# Fitting a nanobody to a leaf beetle hydrolase

How can one binder satisfy a site that mixes greasy side chains, exposed backbone and closely spaced opposite charges? That is the problem posed by this palmitoyl-protein hydrolase from Chrysomelidae, where the site spans helices, strands and loops. All structures and binding outcomes described here come from computation, and none has been measured.

Target sequence: MAMEALHLVKQTGKACTGSVIFLHGSGDTGQGFLNWVKFLMGSDFGLPHINFYFPTAPLRPYTPLGGSTSNVWFDRYNITPDVPEHIQTLEAIGQEMKGLIGKVADSGVPLNRIVIGGFSMGGALALHTAYRFSPGLAGAFALSSFLNNNSVLYSNVKTRDTPLYMCHGDRDTLVPISWGQNTFQDLTKLGIKGEFTPIKNTLHEIKQKEIEDLFRWIEKVLPPVENK

Starting nanobody (VHH) sequence: EVQLVESGGGVVQPGGSLRLSCAASGFTVDPDRLYWYRQAAGIERELIASIDIDGDTRYVDSVKGRFTISRDNSENTMYLQMNSLRAEDTGLYYCAAGVYTEALVLKRYWGQGTLVTVSS

Backbone model:
């Protein structure tokens, strides 16, 4: 299954020296997620030196929906950490992500100036991408996300040098914060450096301050490259 | 089946007020966040306000201080109080909801829209 539409938000300043790929959650689209992030940030959305990319997951049969199609990055056997990953669809989308990252790199920023991240399932794919499929990225972030307990990432990690940012609503009833906390702990046990921020009084969603803090972190890992 | 039904649109003079309502039904799990969108002729739908289940609100700059979103969870109804209306506020106003299901899939629902006309 090939990814659908890709939405680009160009840098607000004179030149692009970094790129962010921002992956939506299950059942959303690149346009829908872009609209949500833009609304949370308000009229000042964007960064002076950074292009943002909002790809759309392919329509694929989704087992938790009884096989009905949805825009999902990969299939799951169940929504819980204690089941196997759906390796076939995960590897298939991983190859698509390598292709997308290659195209972004070819468009004018080196691999080490690309950040990947996402919300929910998109965050899980971002982790697989940054630490397994496409090592050498500038950073990775995952919002309200988890990896399965025996994720193939943990036995197939390709880099430990990419900085990690995770946050999670502490009242999330669909993806309990402990699943995100356990994922962060397991990644740091592998030697990955990062931070995990609980978002107070927050369900399975993104708050305004959360996205503002994420953009500050993005600027730290993708600082302007102009001398002086 | 999920339904969102707007009401309260009409014709009003500049500086006037209207209160829109959105009645929600058919949700098996109440939506976490409810939204108001507006669409002027020839323009894409614009998200203008949201409110979550805890009552936290967000507005675009063009309506801040003039519009107030509120929510009555006991009646499954959302409201948009629109004050100090301007000609540029004319358009179709839609309520919307996004619900994450137990399959952890976002589903979006839309109302039919209610027309607001601000005529000088």
């Amino acid at each position: 299954m090939a990814m659908e539409a890709l939405h680009l938000v160009k840098q607000t300043g004179k030149a692009c020296t970094g790129s962010v790929i921002f992956l939506h959650g299950s059942g959303d689209t690149g346009q829908g997620f872009l609209n949500w992030v833009k609304f949370l940030m308000g009229s000042d959305f964007g960064l002076p030196h950074i292009n943002f990319y909002f790809p759309t997951a392919p329509l694929r049969p989704y087992t938790p929906l009884g096989g009905s199609t949805s825009n999902v990055w990969f299939d799951r056997y169940n929504i819980t950490p204690d089941v196997p990953e759906h390796i076939q669809t995960l590897e298939a989308i991983g190859q698509e992500m390598k292709g997308l990252i290659g195209k972004v790199a070819d468009s004018g920023v080196p691999l080490n100036r690309i950040v990947i991240g996402g919300f929910s399932m998109g965050g899980a794919l971002a982790l697989h991408t940054a630490y397994r499929f496409s090592p050498g990225l500038a950073g990775a972030f995952a919002l309200s996300s988890f990896l399965n307990n025996n994720s193939v990432l943990y036995s197939n990690v390709k880099t430990r040098d990419t900085p990690l940012y995770m946050c999670h609503g502490d009242r999330d009833t669909l993806v309990p914060i402990s699943w995100g906390q356990n994922t962060f702990q397991d990644l740091t046990k592998l030697g990955i450096k990062g931070e995990f921020t609980p978002i107070k009084n927050t369900l399975h969603e993104i708050k305004q301050k959360e996205i503002e803090d994420l953009f500050r972190w993005i600027e730290k890992v993708l600082p302007p490259v102009e001398n002086k | 089946e999920v339904q969102l039904v707007e009401s309260g649109g009409g014709v009003v003079q500049p500086g006037g007020s209207l209160r829109l309502s959105c009645a929600a039904s058919g949700f098996t799990v109440d939506p976490d966040r409810l939204y108001w969108y507006r669409q002027a002729a020839g323009i894409e739908r614009e998200l203008i306000a949201s409110i979550d289940i805890d009552g936290d609100t967000r507005y675009v700059d063009s309506v801040k201080g003039r519009f107030t979103i509120s929510r009555d969870n006991s009646e499954n109804t959302m409201y948009l109080q629109m004050n100090s209306l301007r000609a540029e506020d004319t358009g179709l106003y839609y309520c919307a909801a996004g619900v994450y299901t137990e399959a952890l899939v976002l589903k979006r629902y839309w109302g039919q829209g209610t027309l607001v006309t601000v005529s000088s």

Residues are numbered sequentially along each chain, without an antibody numbering scheme. Every change is in the binder. Each variant is built from, and compared with, the best design so far, called the current lead.

## Variant 1

What does shortening a CDR3 acid with p.Glu102Asp do?

Result: The variant ranks about the same, and the starting design remains the current lead. Either acid only grazes target Ile79, so length probably matters little here. Elsewhere, binder Asp61 loses its hydrogen bond to target Ser43.

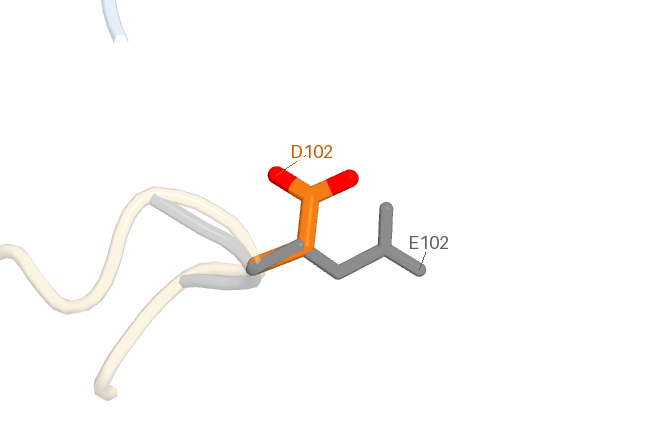
The p.Glu102Asp change, with no target residue near enough to draw; close-ups show old side chains gray, new ones orange and target residues blue. Each close-up shows one of several predicted models, with close polar atoms joined by dashes; only those that persist from model to model count as bonds in the text.

## Variant 2

How does p.Ala103Leu, which enlarges a nonpolar CDR3 side chain, fare?

Result: Predicted affinity is lower, so alanine stays. Alanine rests against target Pro64 and Leu65, whereas leucine keeps only Leu65, suggesting that this loop has little room for bulk. The hydrogen bond from binder Asp61 to target Ser43 also disappears.

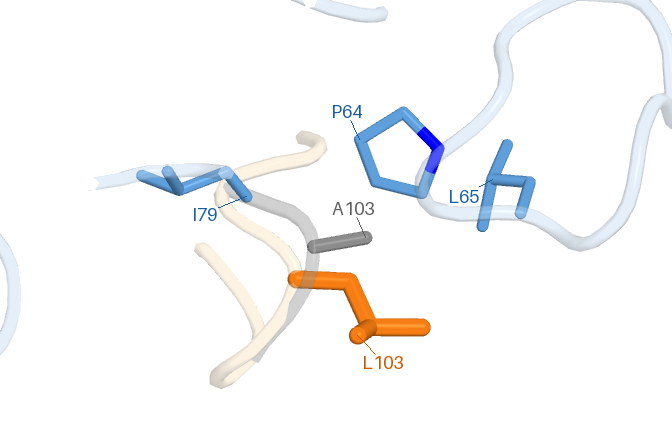
The p.Ala103Leu change beside target Pro64, Leu65 and Ile79.

## Variant 3

What follows from combining p.Ser50Ala in CDR2 with p.Leu104Asp and p.Arg108Ser in CDR3?

Result: The ranking is essentially unchanged, and none is kept. Binder Ala50 still meets target Phe39. Binder Asp104 trades packing against target Leu174, Val175 and His204 for hydrogen bonds to Ser120 and His204. Binder position 108 loses its salt bridge to target Asp28, while binder Arg33 gains contact with target Trp36. Gains and losses may cancel.

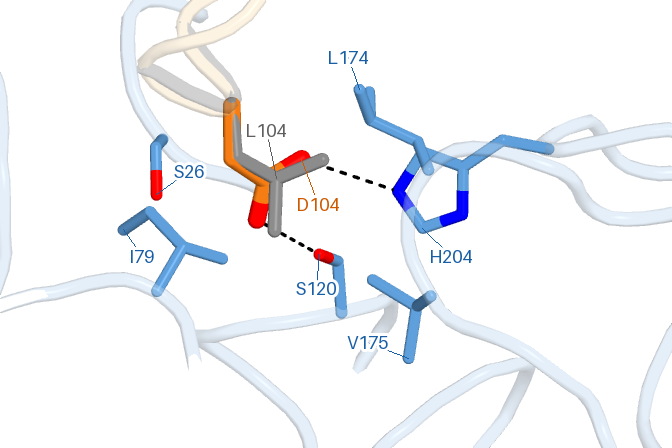
The p.Leu104Asp change among target Ser26, Ile79, Ser120, Leu174, Val175 and His204.

## Variant 4

What happens when p.Asp52Asn turns a CDR2 acid into an amide?

Result: The variant is expected to be a far stronger binder and becomes the current lead. Aspartate forms a salt bridge with target Lys207 but sits near the like charge of target Glu205. Asparagine gives up the bridge and hydrogen-bonds to Glu205, and binder Asp32 is no longer close to that acid either. Relief of repulsion plausibly outweighs the lost bridge and some lost CDR3 contacts.

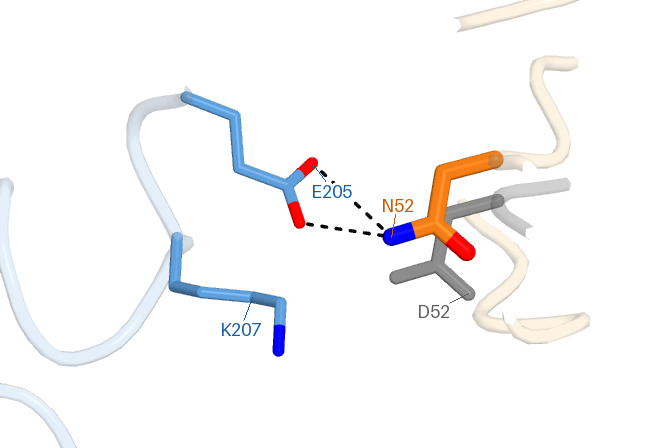
The p.Asp52Asn change with target Glu205 and Lys207.

## Variant 5

How do p.Asp54Glu and p.Arg58Trp in CDR2 perform alongside p.Arg108Met in CDR3?

Result: The modelled interface deteriorates sharply, and the changes are dropped. Binder positions 54 and 108 lose salt bridges to target Arg171 and Asp28, respectively. Binder Trp58 lies against target Lys38 and Phe39 without arginine's hydrogen bonds to Gln208 and the backbone of Phe39 and Leu40. The pose shifts, and binder Arg33 and Asn52 lose their bonds to target Glu205. No single change can be blamed.

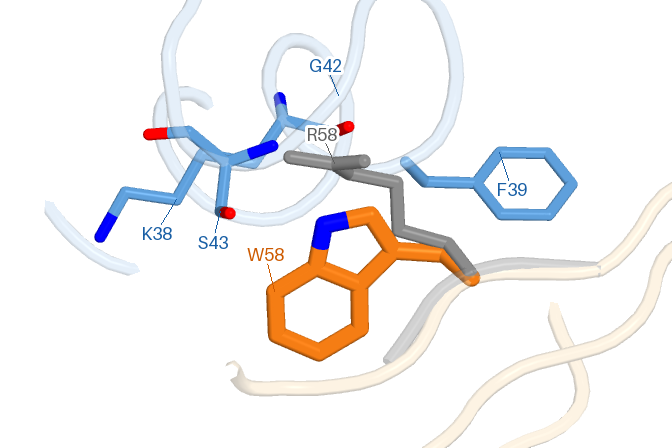
The p.Arg58Trp change near target Lys38, Phe39, Gly42 and Ser43, with the old binder laid onto the new pose.

## Variant 6

What is the effect of p.Arg58Lys in CDR2 together with p.Lys107Leu in CDR3?

Result: This is a better predicted binder, and both changes enter the current lead. Binder Lys58 keeps the packing against target Phe39 and Leu40, though arginine's hydrogen bonds and contact with Gln208 are absent in this model. Binder position 107 has no lasting target contact before or after. The contacts do not explain the gain.

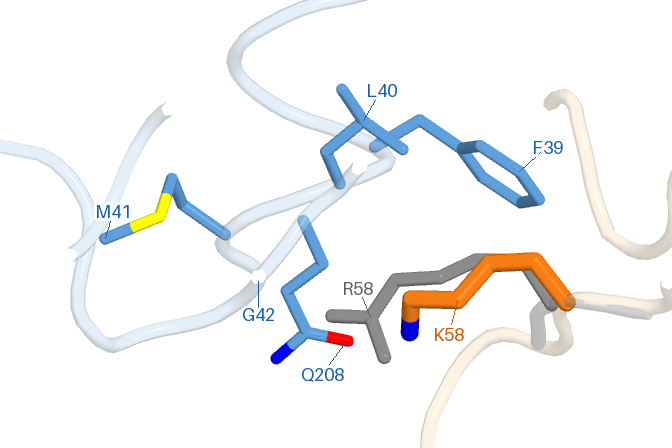
The p.Arg58Lys change beside target Phe39, Leu40, Met41, Gly42 and Gln208.

## Variant 7

Where does a variant with p.Ile53Leu in CDR2 and p.Val105Ser in CDR3 rank?

Result: It ranks far worse and is set aside. Either residue at binder position 53 merely brushes target Leu203. Binder Val105 nestles against target Tyr62 and Leu65, which the smaller, polar serine only skims. Lost hydrophobic packing is the likelier cause, despite new contacts from neighbouring CDR3 residues, but neither change is tested alone.

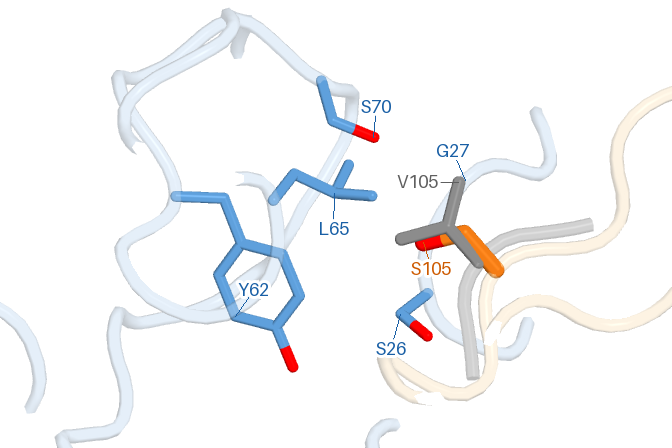
The p.Val105Ser change among target Ser26, Gly27, Tyr62, Leu65 and Ser70.

## Variant 8

What does placing a long acid in CDR2 through p.Asn52Glu do?

Result: Predicted affinity is much lower, so asparagine stays. Glutamate pairs with target Lys207 but replaces the hydrogen bond to target Glu205 with a like-charge encounter. Binder Asp54 and Asp56 also lose their respective salt bridges to target Arg171 and Lys207, suggesting that the added acid unsettles the surrounding network.

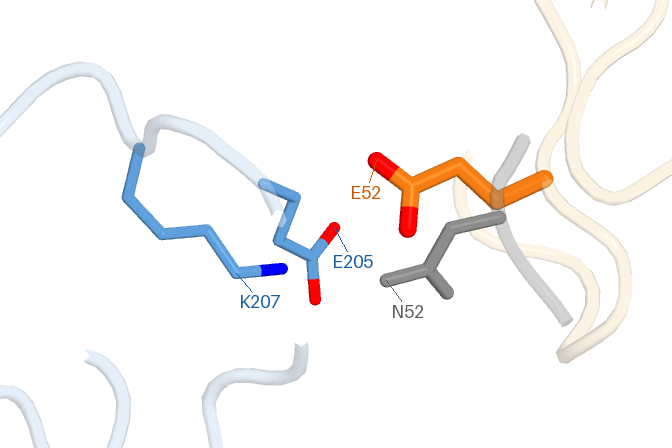
The p.Asn52Glu change with target Glu205 and Lys207.

## Variant 9

How does the design respond to a shorter CDR1 side chain, p.Leu34Val?

Result: Predicted affinity is about the same, and the current lead stands. Neither leucine nor valine steadily touches the target, which fits the indifference to this conservative swap.

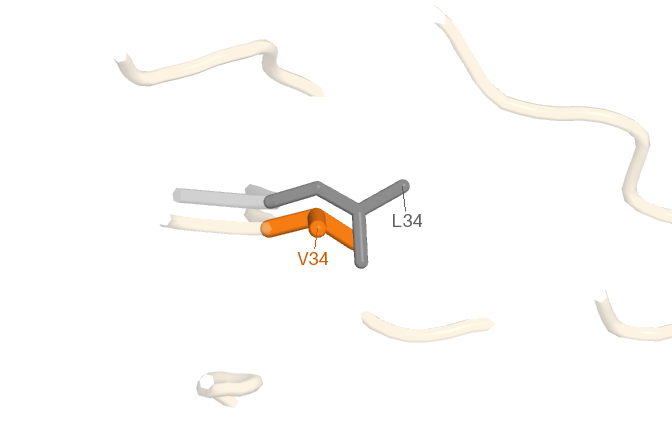
The p.Leu34Val change, with no target residue near enough to draw.

## Variant 10

What happens when p.Asn52Lys puts a positive charge in CDR2?

Result: The variant is a far poorer predicted binder and is not kept. Lysine forms a salt bridge with target Glu205, yet binder Asp54 and Asp56 again lose their bridges, and binder Ser50 loses contact with target Trp36. Since aspartate, glutamate and lysine all trail asparagine, this position between opposite charges appears to suit a compact, neutral hydrogen-bonding group.

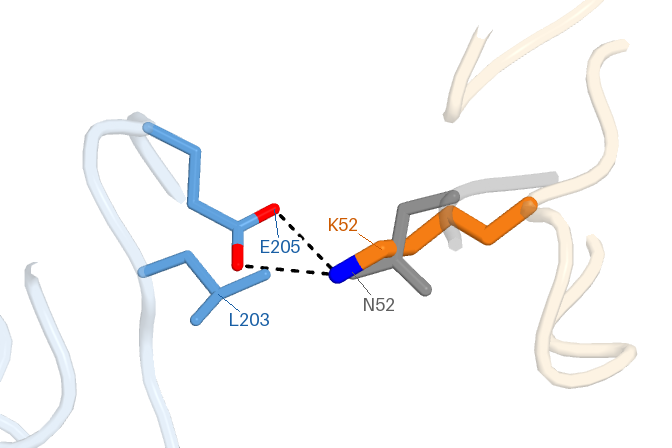
The p.Asn52Lys change beside target Leu203 and Glu205.

## Variant 11

How does a large aromatic ring in CDR3, p.Leu104Trp, fare?

Result: It ranks worse, and leucine is retained. Both side chains lie against target Ile79 and Leu174, and binder Val105 gains contact with target Ser26. The contacts leave the decline unexplained, though the rigid ring may fit less comfortably.

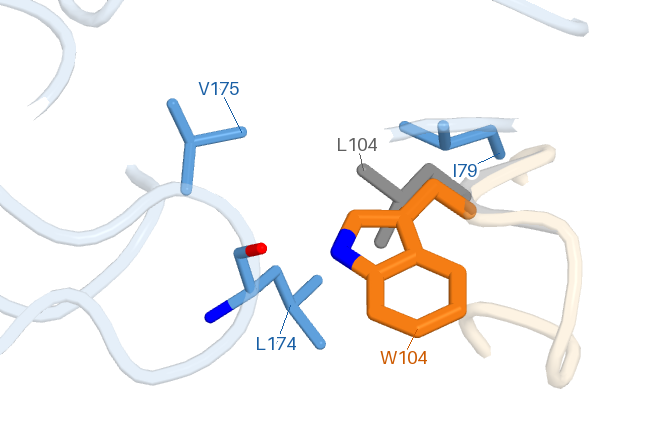
The p.Leu104Trp change with target Ile79, Leu174 and Val175.

## Variant 12

What follows when p.Ala103Tyr adds a phenol ring to CDR3?

Result: The variant is expected to be a much weaker binder and is discarded. Tyrosine keeps target Pro64 but loses Leu65. A new hydrogen bond from binder Lys58 to the target Leu40 backbone does not compensate. Leucine and tyrosine each lose part of alanine's contact, which points to a tight space.

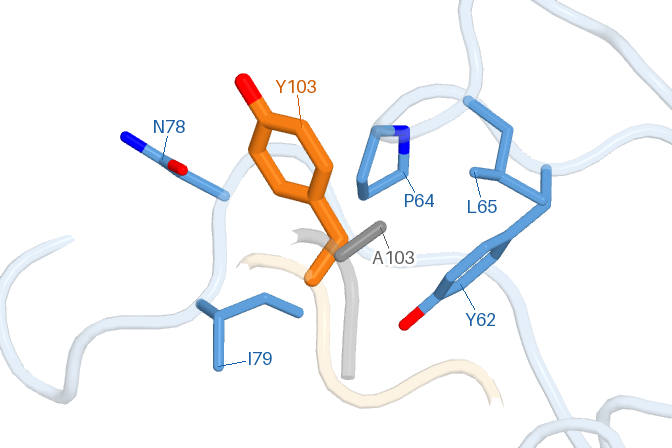
The p.Ala103Tyr change among target Tyr62, Pro64, Leu65, Asn78 and Ile79.

## Variant 13

What comes of pairing p.Lys58Tyr in CDR2 with p.Tyr100Ser in CDR3?

Result: The pair ranks far worse and is not carried forward. In the current lead, binder Lys58 meets target Phe39 and Leu40, and binder Tyr100 meets target Leu174 and His204. The variant cannot be placed reliably on the target, so its contacts are unknown. Disturbing both patches at once may be responsible.

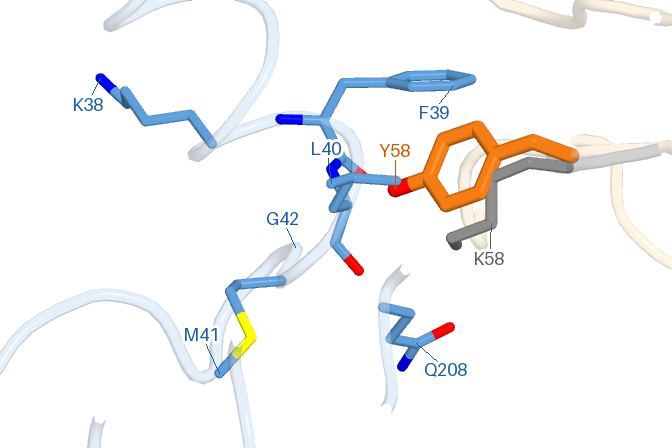
The p.Lys58Tyr change near target Phe39, Leu40 and Gln208, with the variant laid onto the earlier design's pose.

## Variant 14

What does exchanging an aromatic CDR3 side chain for an aliphatic one, p.Tyr100Leu, do?

Result: The modelled interface deteriorates, so tyrosine stays. Leucine still reaches target Leu174 and His204, but a flat ring may cover them better. Binder Asp54 also comes near the like charge of target Glu205, another possible cost.

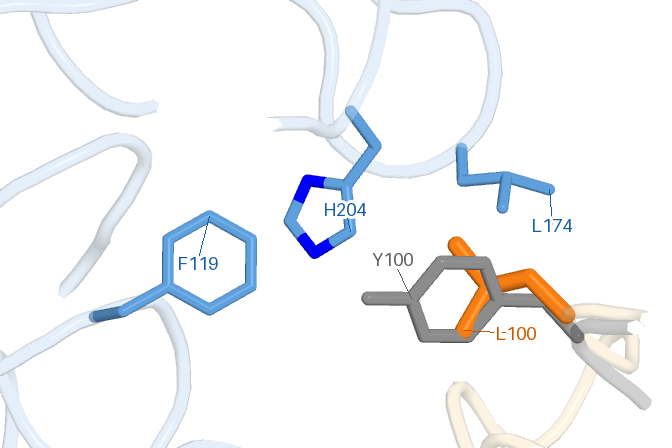
The p.Tyr100Leu change beside target Phe119, Leu174 and His204.

## Variant 15

How do p.Lys58Gln in CDR2 and p.Leu104Glu in CDR3 perform together?

Result: They give a poorer predicted binder, and neither is kept. Binder Gln58 holds target Phe39 but loses Leu40. Binder Glu104 leaves target Ile79 and Leu174, touching Val175 and hydrogen-bonding to Ser120 and His204. These bonds, and a new backbone bond between binder Asp61 and target Gly42, may not repay the lost packing and the cost of stripping water from an acid.

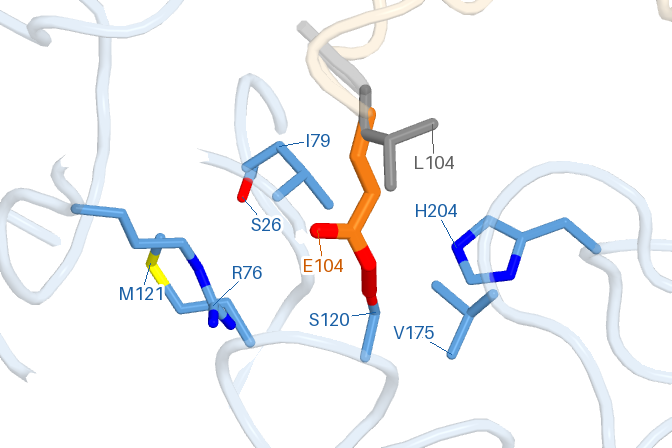
The p.Leu104Glu change with nearby target residues, including Ile79, Ser120, Val175 and His204.

## Variant 16

What is the effect of p.Tyr35Val in CDR1 combined with p.Val105Thr in CDR3?

Result: Predicted affinity is lower, leaving the current lead in place. Binder Tyr35 leans on target Trp36, which valine scarcely reaches. Binder Thr105, similar to valine in shape but more polar, keeps target Leu65 and exchanges Tyr62 for Ser26. Binder Arg33 also loses its salt bridge to target Glu205. Reduced contact with either target ring could contribute.

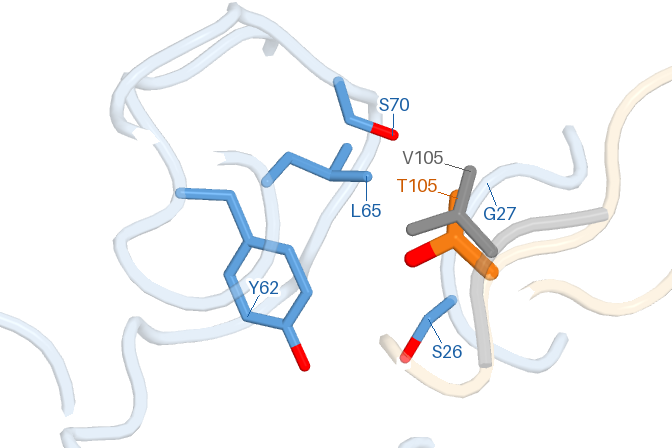
The p.Val105Thr change among target Ser26, Gly27, Tyr62, Leu65 and Ser70.

## Variant 17

How does a CDR3 carrying p.Gly98Thr, p.Glu102Asp and p.Arg108Lys fare?

Result: The modelled interface improves, and this variant becomes the current lead. None of the new side chains steadily contacts the target, and of the old ones only Arg108 grazes it, at target Asp28 and Gly32. The contacts offer no explanation, although an effect on loop shape is possible. Credit belongs to the combination.

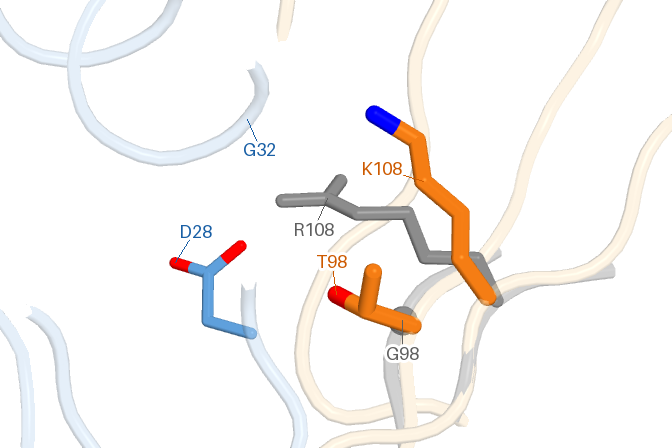
The p.Arg108Lys and p.Gly98Thr changes, with target Asp28 and Gly32.

## The overall best design

Variant 17 ranks best overall, far above the start, and its interface is predicted with confidence. It carries p.Asp52Asn, p.Arg58Lys, p.Gly98Thr, p.Glu102Asp, p.Lys107Leu and p.Arg108Lys.

Final sequence: EVQLVESGGGVVQPGGSLRLSCAASGFTVDPDRLYWYRQAAGIERELIASINIDGDTKYVDSVKGRFTISRDNSENTMYLQMNSLRAEDTGLYYCAATVYTDALVLLKYWGQGTLVTVSS

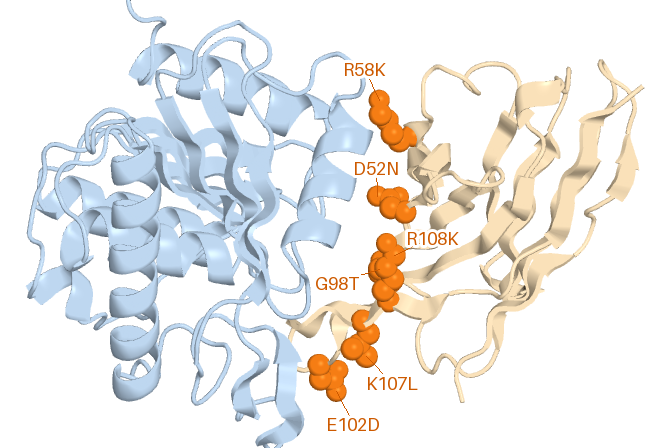
The whole final complex, with the target pale blue, the binder pale orange and side chains that differ from the start as orange spheres.

## What this target wants from a binder

Most clearly, the predictions favor a neutral amide at binder position 52, hydrogen-bonded to target Glu205. Around it, binder Arg33, Asp54 and Asp56 pair with target Glu205, Arg171 and Lys207, respectively. Binder Tyr35, Leu47, Ser50, Lys58 and Val60 cover the target's helical patch of Trp36, Phe39 and Leu40. In the final model, that lysine also hydrogen-bonds to target Gln208 and the Leu40 backbone.

In CDR3, the predictions favor an aromatic residue at 100 against target Leu174 and His204, a small one at 103 against Pro64 and Leu65, and leucine at 104 against Ile79 and Leu174. Valine at 105 appears to suit target Tyr62 and Leu65, on the evidence of combined changes. Binder Leu106 adds a backbone hydrogen bond to target Ser26.

The predictions argue against either charge at binder position 52, bulk at 103, tryptophan at 104 and, less certainly, aromatic residues at 58 or polar ones at 105. They also caution against adding a salt bridge at the expense of those already around it.